# Antibody Fv design against a BON domain-containing protein

A lone cysteine sits on a strand at the centre of the modelled binding site on the BON domain-containing protein from Actinacidiphila glaucinigra, with a helix on one side and short loops on the other. All structures and outcomes described here are computer predictions, and none has been checked by experiment.

Target sequence: MTADDYSIERLRRRLADDEVAELGVRVEKRGGAMVLSGSVPDAPALDAIVRIAEDEAGSTPVVCDLRITGAEAPDHAEELP

Starting Fv: VH: QVQLVQSGAEVKKPGASVKVSCKASGYDITTFGINWMRQAPGQGLEWMGWIPRDPSNPTYADKFQGRVTFTLDTSISTAYMELSRLRSDDTAVYYCARGLSRKLLVFDDKWGQGTLVTVSS VL: DVVMTQSPLSLPVTLGQPASISCRSSQSVLYSNGVTFLHWYLQKPGQSPQLLIYLVSFRAWGVPDRFSGSGSGTDFTLKISRVEAEDVGVYYCMQTLQYPYTFGQGTKLEIK

Computed backbone of the complex, before any changes:
């Protein structure tokens, strides 16, 4: 298990402890970057989750693919084959 | 819905200054940094610099250093780009965009609609 | 500055046929953490640029799977498996590793 794997799992736990962050937020690694995807309830939640992820990521880039629930049409932005 | 809405087109004389606004809605402007680009008529894109979200210390491309200033007014969720000592070759559409740094990339990368600045005598 | 060079600069394509655009950087855009900071944008006629591909090969939200990106080192490619009318516009590669961030010259894709 690499240091990056520990960072991702720690981030997942930290997000799970925040009731706002539990709503459909996924964390994964793409091309060496940490990708956040899914939905958050509002703009303050978006800001909080992005700041937590940056903090846990260290020097690893964070890609934000989060959407605010009810602010846009439902979608999934993800790597396609 | 996330939007970056820019101020309207401007016509300026050489030697004047222009200040373009970029208002963020649907998110907190301080969540991501703001980049400024421009595009002269019929030409490609040129990066002018950016203002990071935290700390708010702008980086300017060398070409614009000394003539451009980026600022944020977080109370109205608005970024500004001011370009001074305008010349005719500053005629361009100016764009704001969020989230283009090495540290924080926004997947749903939103650019403003662009602001045409025309510099003519 | 990192110079980004695109080829071709003009790309007429028959509707439904594949298209391929090359982008070469004057120096590596791979950072020490293993991330390659190379992106692709499309500017449709009369519109602001929109992100297509980030970090070489990952499609941005809403981008059809007929778009793909690849490459490494200094050589990168954007491919469209079947060109549609909505794909018309100017394609730019961009590096965000070093200041100033730089774009390629653009590739104008047209339907012939």
């Amino acid at each position: 298990m690499t240091a990056d794997d520990y960072s991702i799992e720690r981030l997942r736990r930290r997000l799970a402890d925040d009731e706002v962050a539990e709503l459909g937020v996924r964390v994964e690694k793409r091309g060496g970057a940490m990708v956040l995807s899914g939905s958050v309830p509002d703009a303050p939640a978006l800001d909080a989750i992005v700041r937590i992820a940056e903090d846990e990521a260290g020097s690893t880039p964070v890609v934000c693919d989060l959407r605010i629930t009810g602010a846009e049409a439902p979608d999934h932005a993800e790597e396609l084959p | 819905q996330v939007q970056l809405v820019q101020s309207g087109a401007e016509v300026k004389k050489p030697g004047a200054s222009v200040k373009v606004s970029c208002k963020a809605s649907g998110y907190d402007i301080t969540t991501f940094g703001i980049n400024w680009m421009r595009q002269a008529p019929g030409q490609g894109l040129e990066w002018m610099g950016w203002i990071p979200r935290d700390p708010s210390n702008p980086t300017y491309a060398d070409k614009f250093q000394g003539r451009v200033t980026f600022t944020l007014d977080t109370s109205i969720s608005t970024a500004y780009m001011e370009l001074s000592r305008l010349r005719s070759d500053d005629t361009a559409v100016y764009y704001c965009a969020r989230g283009l740094s090495r540290k924080l990339l926004v997947f749903d990368d939103k650019w403003g609609q662009g602001t045409l600045v025309t510099v003519s005598s | 500055d990192v110079v980004m060079t695109q080829s071709p600069l003009s790309l007429p394509v028959t509707l439904g046929q594949p298209a391929s655009i090359s982008c070469r950087s004057s120096q590596s855009v791979l950072y020490s953490n293993g991330v390659t900071f190379l992106h692709w944008y499309l500017q449709k006629p009369g519109q602001s640029p929109q992100l297509l591909i980030y970090l070489v090969s990952f499609r941005a939200w809403g981008v059809p799977d007929r778009f793909s990106g690849s490459g490494s080192g200094t050589d990168f490619t954007l491919k469209i498996s079947r060109v549609e009318a909505e794909d018309v516009g100017v394609y730019y590669c961009m590096q965000t590793l070093q200041y100033p961030y730089t774009f390629g010259q653009g590739t104008k894709l047209e339907i012939k």

Binder residues are marked VH or VL and numbered sequentially along each chain, and unmarked residues belong to the target. In the starting model, CDR-H3 lies along the cysteine's strand, where VH Lys103, VH Leu105 and VH Phe107 make backbone hydrogen bonds with Val62 and Cys64. CDR-H1 and CDR-H2 face the helix carrying Asp47, Val50, Arg51 and Glu54, while VL covers Pro61 and the stretch from Arg30 to Gly32. Each variant is compared with the parent sequence, meaning the best design up to that point.

1. VL Tyr31→Asn makes the modelled interaction stronger. Neither residue at this CDR-L1 position keeps a steady contact with the target, so direct contacts do not explain the gain. The smaller side chain may better suit a loop whose other residues rest against Pro61. The replacement joins the parent sequence.

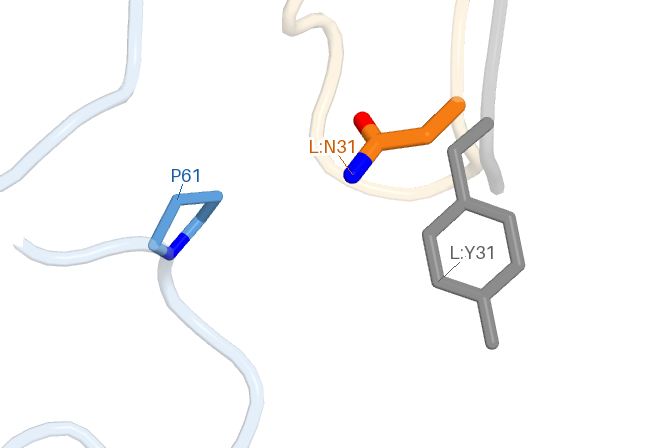
VL Tyr31→Asn near Pro61, with the old side chain in gray, the new one in orange and the target in blue. Only one of the repeated predictions is pictured each time, with dashes for its possible hydrogen bonds; the text goes by what most predictions agree on, which may be fewer bonds.

2. With VH Asp109→Glu, the modelled interaction stays about the same. The replacement keeps the negative charge and adds a methylene group, but neither acid engages the target consistently from this part of CDR-H3. The parent sequence keeps aspartate.

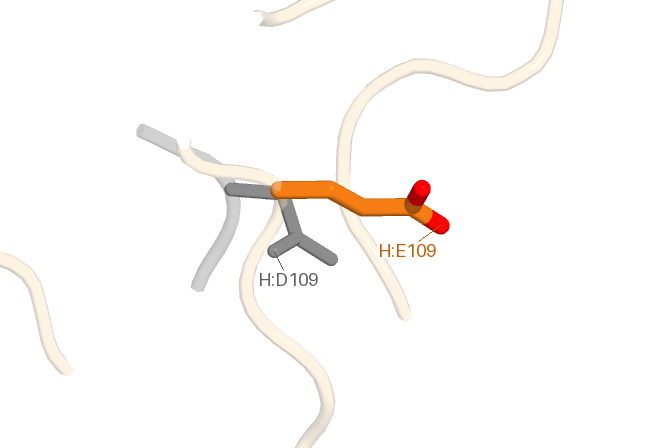
VH Asp109→Glu, with no target residue near enough to be drawn.

3. VH Arg53→Gln weakens the modelled interaction. The CDR-H2 arginine forms a salt bridge with Glu54 and lies against Arg51 despite their like charges, whereas glutamine finds no lasting partner. The Fv shifts: VH Thr31 and VH Phe32 leave Val50, and VH Leu100 and VH Ser101 pick up hydrogen bonds to the backbone of the target strand. The salt bridge may therefore help set the binder's position, and arginine stays.

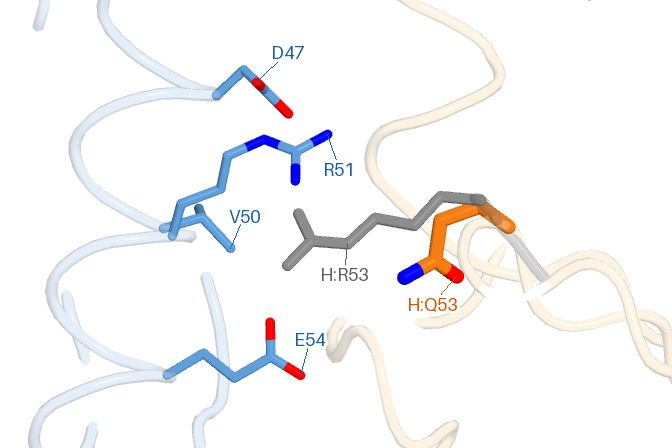
VH Arg53→Gln beside target Asp47, Val50, Arg51 and Glu54.

4. VL Trp61→Met leaves the predicted strength essentially unchanged. In CDR-L2, tryptophan rests against Arg67 and His76, while methionine only grazes Arg67. Elsewhere, VH Leu104 gains contact with Glu54. The large ring appears dispensable, but the variant offers no advantage and is set aside.

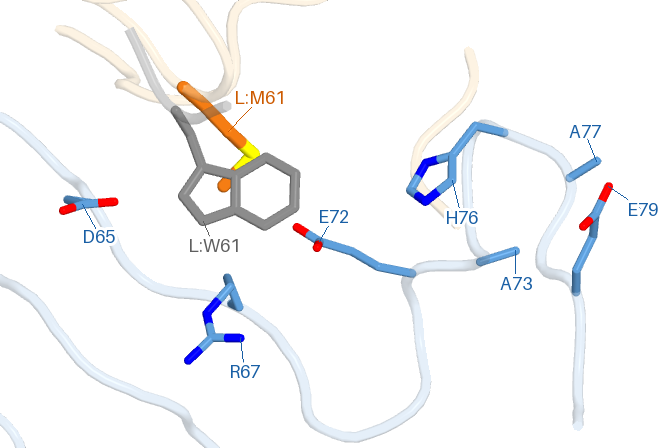
VL Trp61→Met with surrounding target residues, including Asp65, Arg67 and His76.

5. Together, VH Thr31→Ser, VH Lys103→His and VH Leu104→Arg make the modelled interaction much weaker. In the parent sequence, the threonine hydrogen-bonds to Asp47 and touches Val50, the lysine bonds to the backbone of Gly58, Thr60 and Val62, and the leucine sits against Val50 and Val62. The variant cannot be placed reliably on the target, so its contacts are unknown. Putting a charged arginine against these valines is a plausible cost, but its effect cannot be separated from the others. None of the replacements is kept.

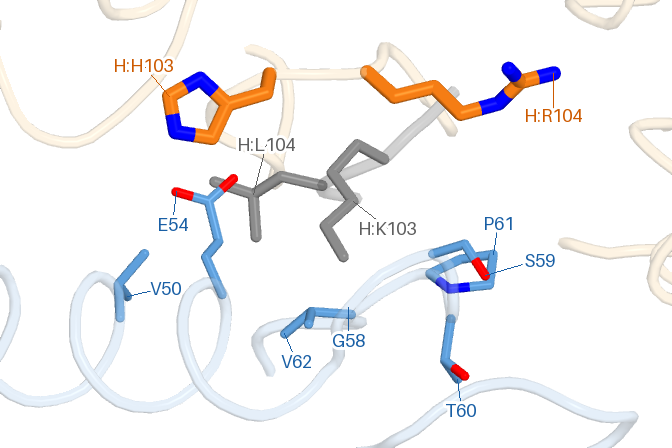
VH Lys103→His and VH Leu104→Arg, overlaid on the parent pose near target Val50, Glu54 and Gly58 through Val62.

6. After VL Val35→Tyr, the modelled interaction is far weaker. This CDR-L1 valine fits against Gly32 and Pro61, and with tyrosine no dependable binding arrangement emerges. Glycine lets a partner approach the backbone closely, so there may be too little room for an aromatic ring. Valine is retained.

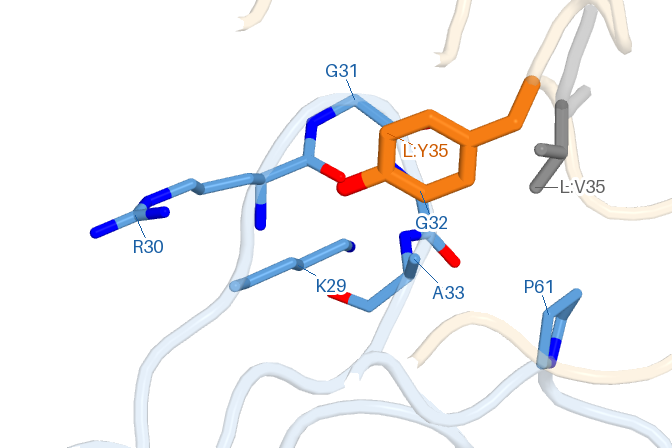
VL Val35→Tyr, overlaid on the parent pose near target Lys29 through Ala33 and Pro61.

7. VL Val35→Gln also weakens the modelled interaction greatly. The defined fit against Gly32 and Pro61 again gives way to an uncertain placement. Glutamine is slimmer and more flexible than tyrosine, but both are longer and more polar than valine, suggesting that this spot suits a short, nonpolar side chain. The parent sequence is unchanged.

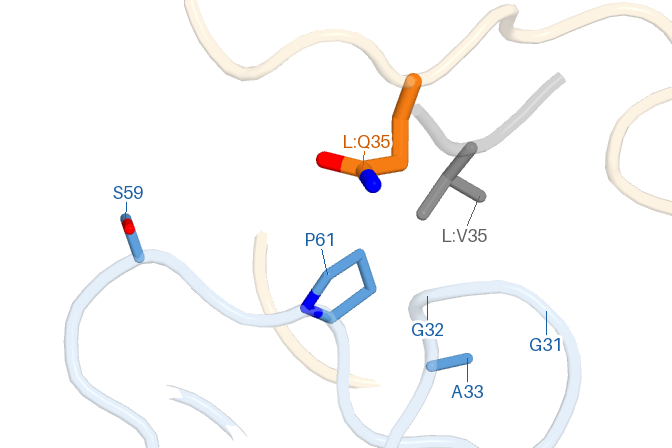
VL Val35→Gln among target Gly31, Gly32, Ala33, Ser59 and Pro61.

8. VH Phe32→Met gives a much weaker modelled interaction. The CDR-H1 phenylalanine spans Val50 on the helix and Cys64 on the strand, while the methionine variant has no trustworthy pose. Methionine is hydrophobic too, but its flexible chain probably cannot reproduce the broad, rigid face of the ring. Phenylalanine stays.

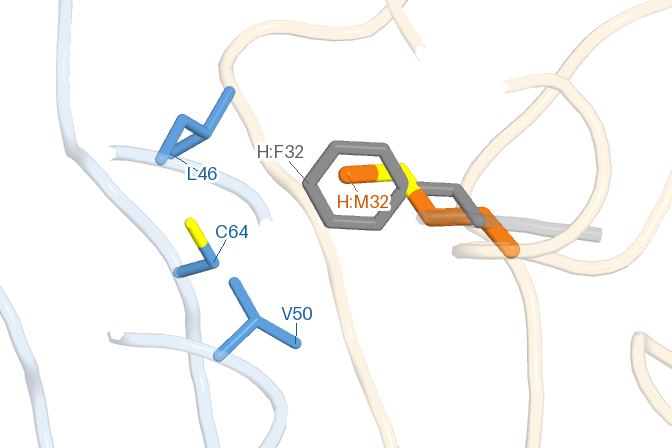
VH Phe32→Met facing target Leu46, Val50 and Cys64.

9. VH Phe107→Tyr makes little difference to the modelled interaction. Both CDR-H3 residues pair with the Cys64 backbone and lie against Asp65. Tyrosine also reaches Arg67, but that extra contact brings no evident benefit, and the replacement is not carried forward.

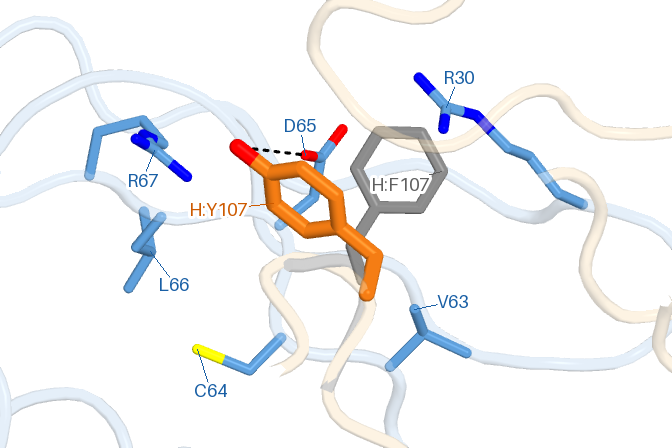
VH Phe107→Tyr alongside target Arg30 and Val63 through Arg67.

10. With VH Phe32→Ile, the modelled interaction gets far weaker. The ring that covers Val50 and Cys64 is gone, and the complex is too uncertain to assign new contacts. Since neither branched isoleucine nor flexible methionine substitutes for it, aromatic shape or size seems to matter beyond hydrophobicity alone. The variant is dropped.

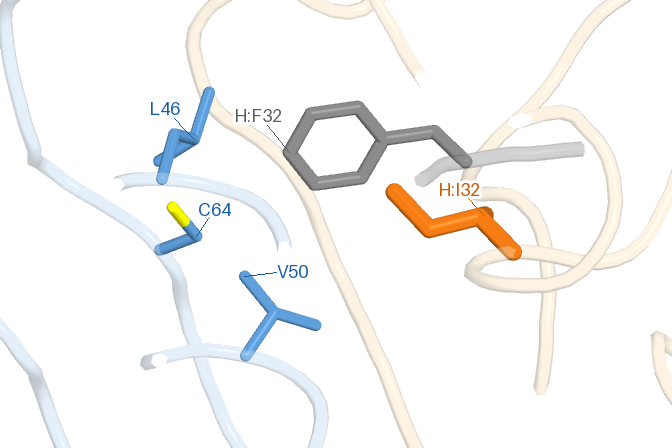
VH Phe32→Ile with target Leu46, Val50 and Cys64.

11. VH Leu105→Pro produces a weaker modelled interaction. Leucine sits in the middle of the paired CDR-H3 segment, making backbone hydrogen bonds with Val62 and Cys64 and touching Val63. Proline holds none of these contacts, and as the binder shifts, VH Lys103 loses its bond to Val62 and VH Leu104 leaves Val50. Proline has no backbone NH to donate and restricts the chain's conformation, which likely disrupts the pairing. Leucine is kept.

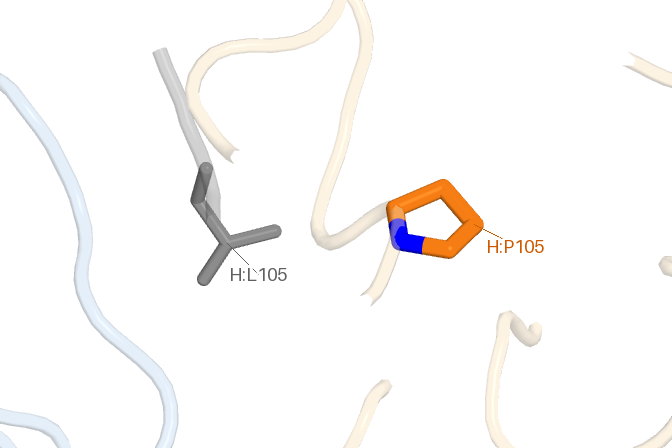
VH Leu105→Pro, with the parent binder overlaid on the variant's pose and no target residue near enough to be drawn.

12. VL Asn31→Arg makes the modelled interaction much weaker. Asparagine has no persistent target contact and the arginine variant has no reliable placement, so the contacts leave the result unexplained. Asparagine fares better than both tyrosine and arginine, which may reflect a preference for a compact residue in this part of CDR-L1. It remains in the parent sequence.

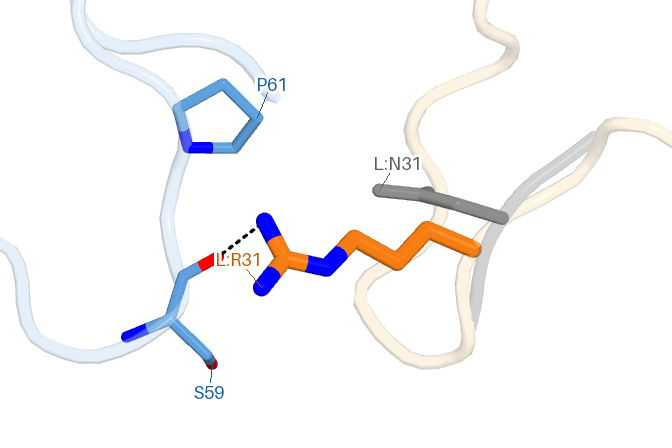
VL Asn31→Arg near target Ser59 and Pro61.

13. With VH Phe107→Ser, the modelled interaction gets stronger. Serine preserves the backbone bond with Cys64 and the contact with Asp65, and adds a hydrogen bond to that aspartate. A hydroxyl close to the backbone seems well placed for this, whereas tyrosine's distant hydroxyl makes no such bond. Serine enters the parent sequence.

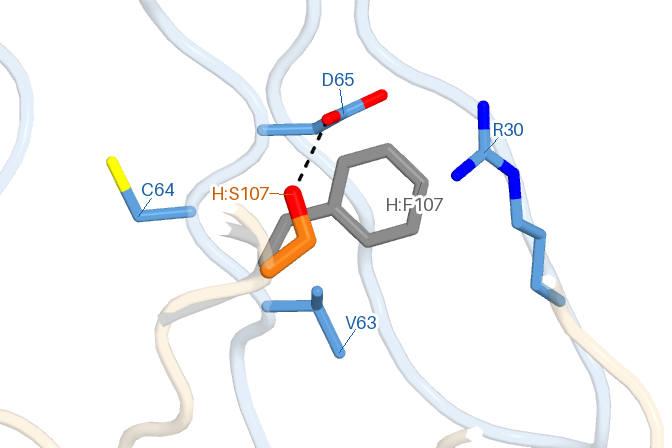
VH Phe107→Ser beside target Arg30, Val63, Cys64 and Asp65.

14. The combination of VH Asp28→Phe, VH Leu104→Met and VH Ser107→Thr strengthens the modelled interaction. In CDR-H1, phenylalanine removes a negative charge close to Asp47 and settles against Ala43, Pro44 and Asp47, while nearby VH Thr31 gains contact with Leu46. Methionine keeps leucine's contacts with Glu54 and Val62 but loses Val50. Threonine retains serine's interactions and adds a hydrogen bond to the Cys64 backbone. Relief of repulsion, new packing and the added bond could all contribute, although no variant isolates them. All three replacements are carried forward.

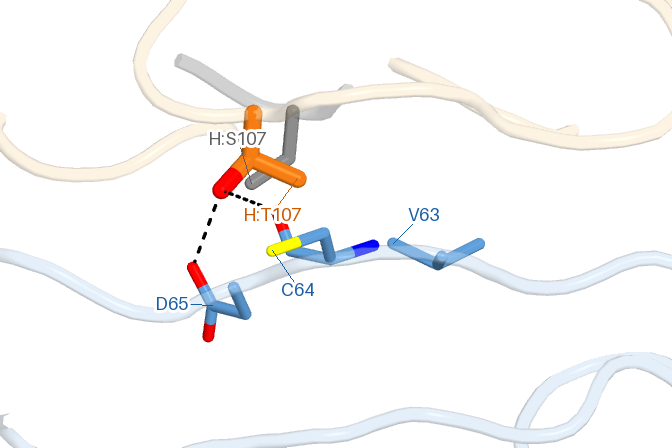
VH Ser107→Thr next to target Val63, Cys64 and Asp65.

15. The combination of VH Thr107→Lys, VL Asn33→Tyr and VL Trp61→Tyr weakens the modelled interaction. Lysine keeps the backbone pairing with Cys64 and forms a salt bridge with Asp65, but gives up threonine's other hydrogen bonds to these residues. VL Tyr33 touches Ser59 in place of Pro61, VL Tyr61 still meets Arg67, and VL Phe58 loses contact with Gly31. The salt bridge may not offset these losses, though no single replacement can be blamed. The parent sequence stands.

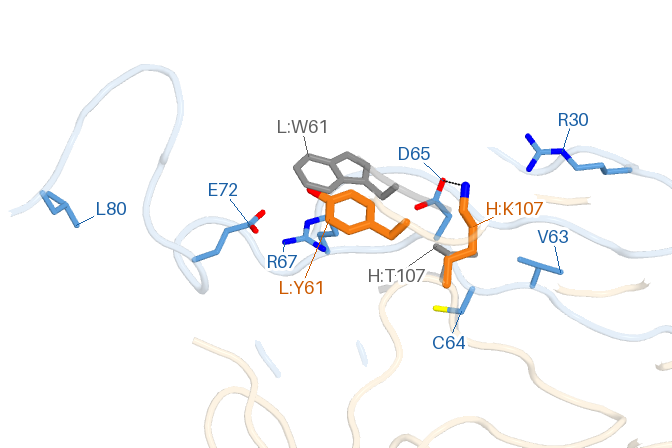
VH Thr107→Lys and VL Trp61→Tyr with target residues including Arg30, Cys64, Asp65 and Arg67.

The best design is variant 14, whose modelled interaction is far stronger than that of the starting Fv and whose interface is predicted with confidence. Relative to the start, it carries VH Asp28→Phe, VH Leu104→Met, VH Phe107→Thr and VL Tyr31→Asn.

Final Fv: VH: QVQLVQSGAEVKKPGASVKVSCKASGYFITTFGINWMRQAPGQGLEWMGWIPRDPSNPTYADKFQGRVTFTLDTSISTAYMELSRLRSDDTAVYYCARGLSRKMLVTDDKWGQGTLVTVSS VL: DVVMTQSPLSLPVTLGQPASISCRSSQSVLNSNGVTFLHWYLQKPGQSPQLLIYLVSFRAWGVPDRFSGSGSGTDFTLKISRVEAEDVGVYYCMQTLQYPYTFGQGTKLEIK

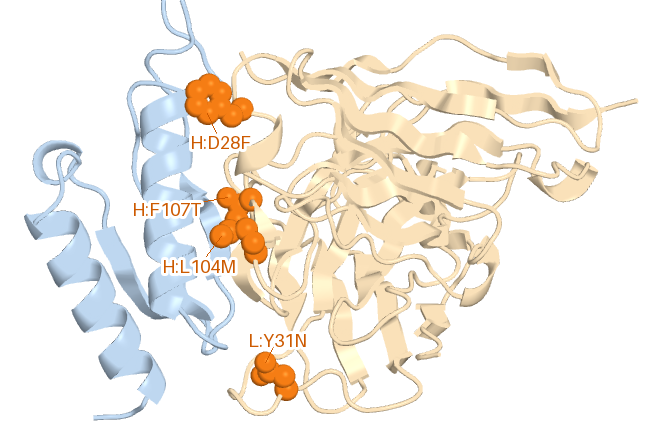
The whole final complex, with the target in pale blue, the binder in pale orange and side chains that differ from the start as orange spheres.

The predictions favor a binder whose CDR-H3 backbone pairs with Val62 and Cys64 through VH positions 103, 105 and 107. Within that segment, they favor a small hydroxyl side chain at VH 107 to meet Asp65, and accommodate nonpolar leucine or methionine at VH 104 against Val62. Along the helix, they favor phenylalanine at VH 32 over Val50 and the adjacent Cys64, and arginine at VH 53 opposite Glu54. Phenylalanine in place of an acid at VH 28 also looks useful near Asp47, though its support comes only from a combined variant.

On the VL side, the predictions favor a short hydrophobic residue at position 35 against Gly32 and Pro61, and compact asparagine at position 31, while VL 61 is more tolerant. They argue against proline in the paired segment, nonaromatic substitutes at VH 32, loss of the charge at VH 53, longer polar side chains at VL 35 and arginine at VL 31.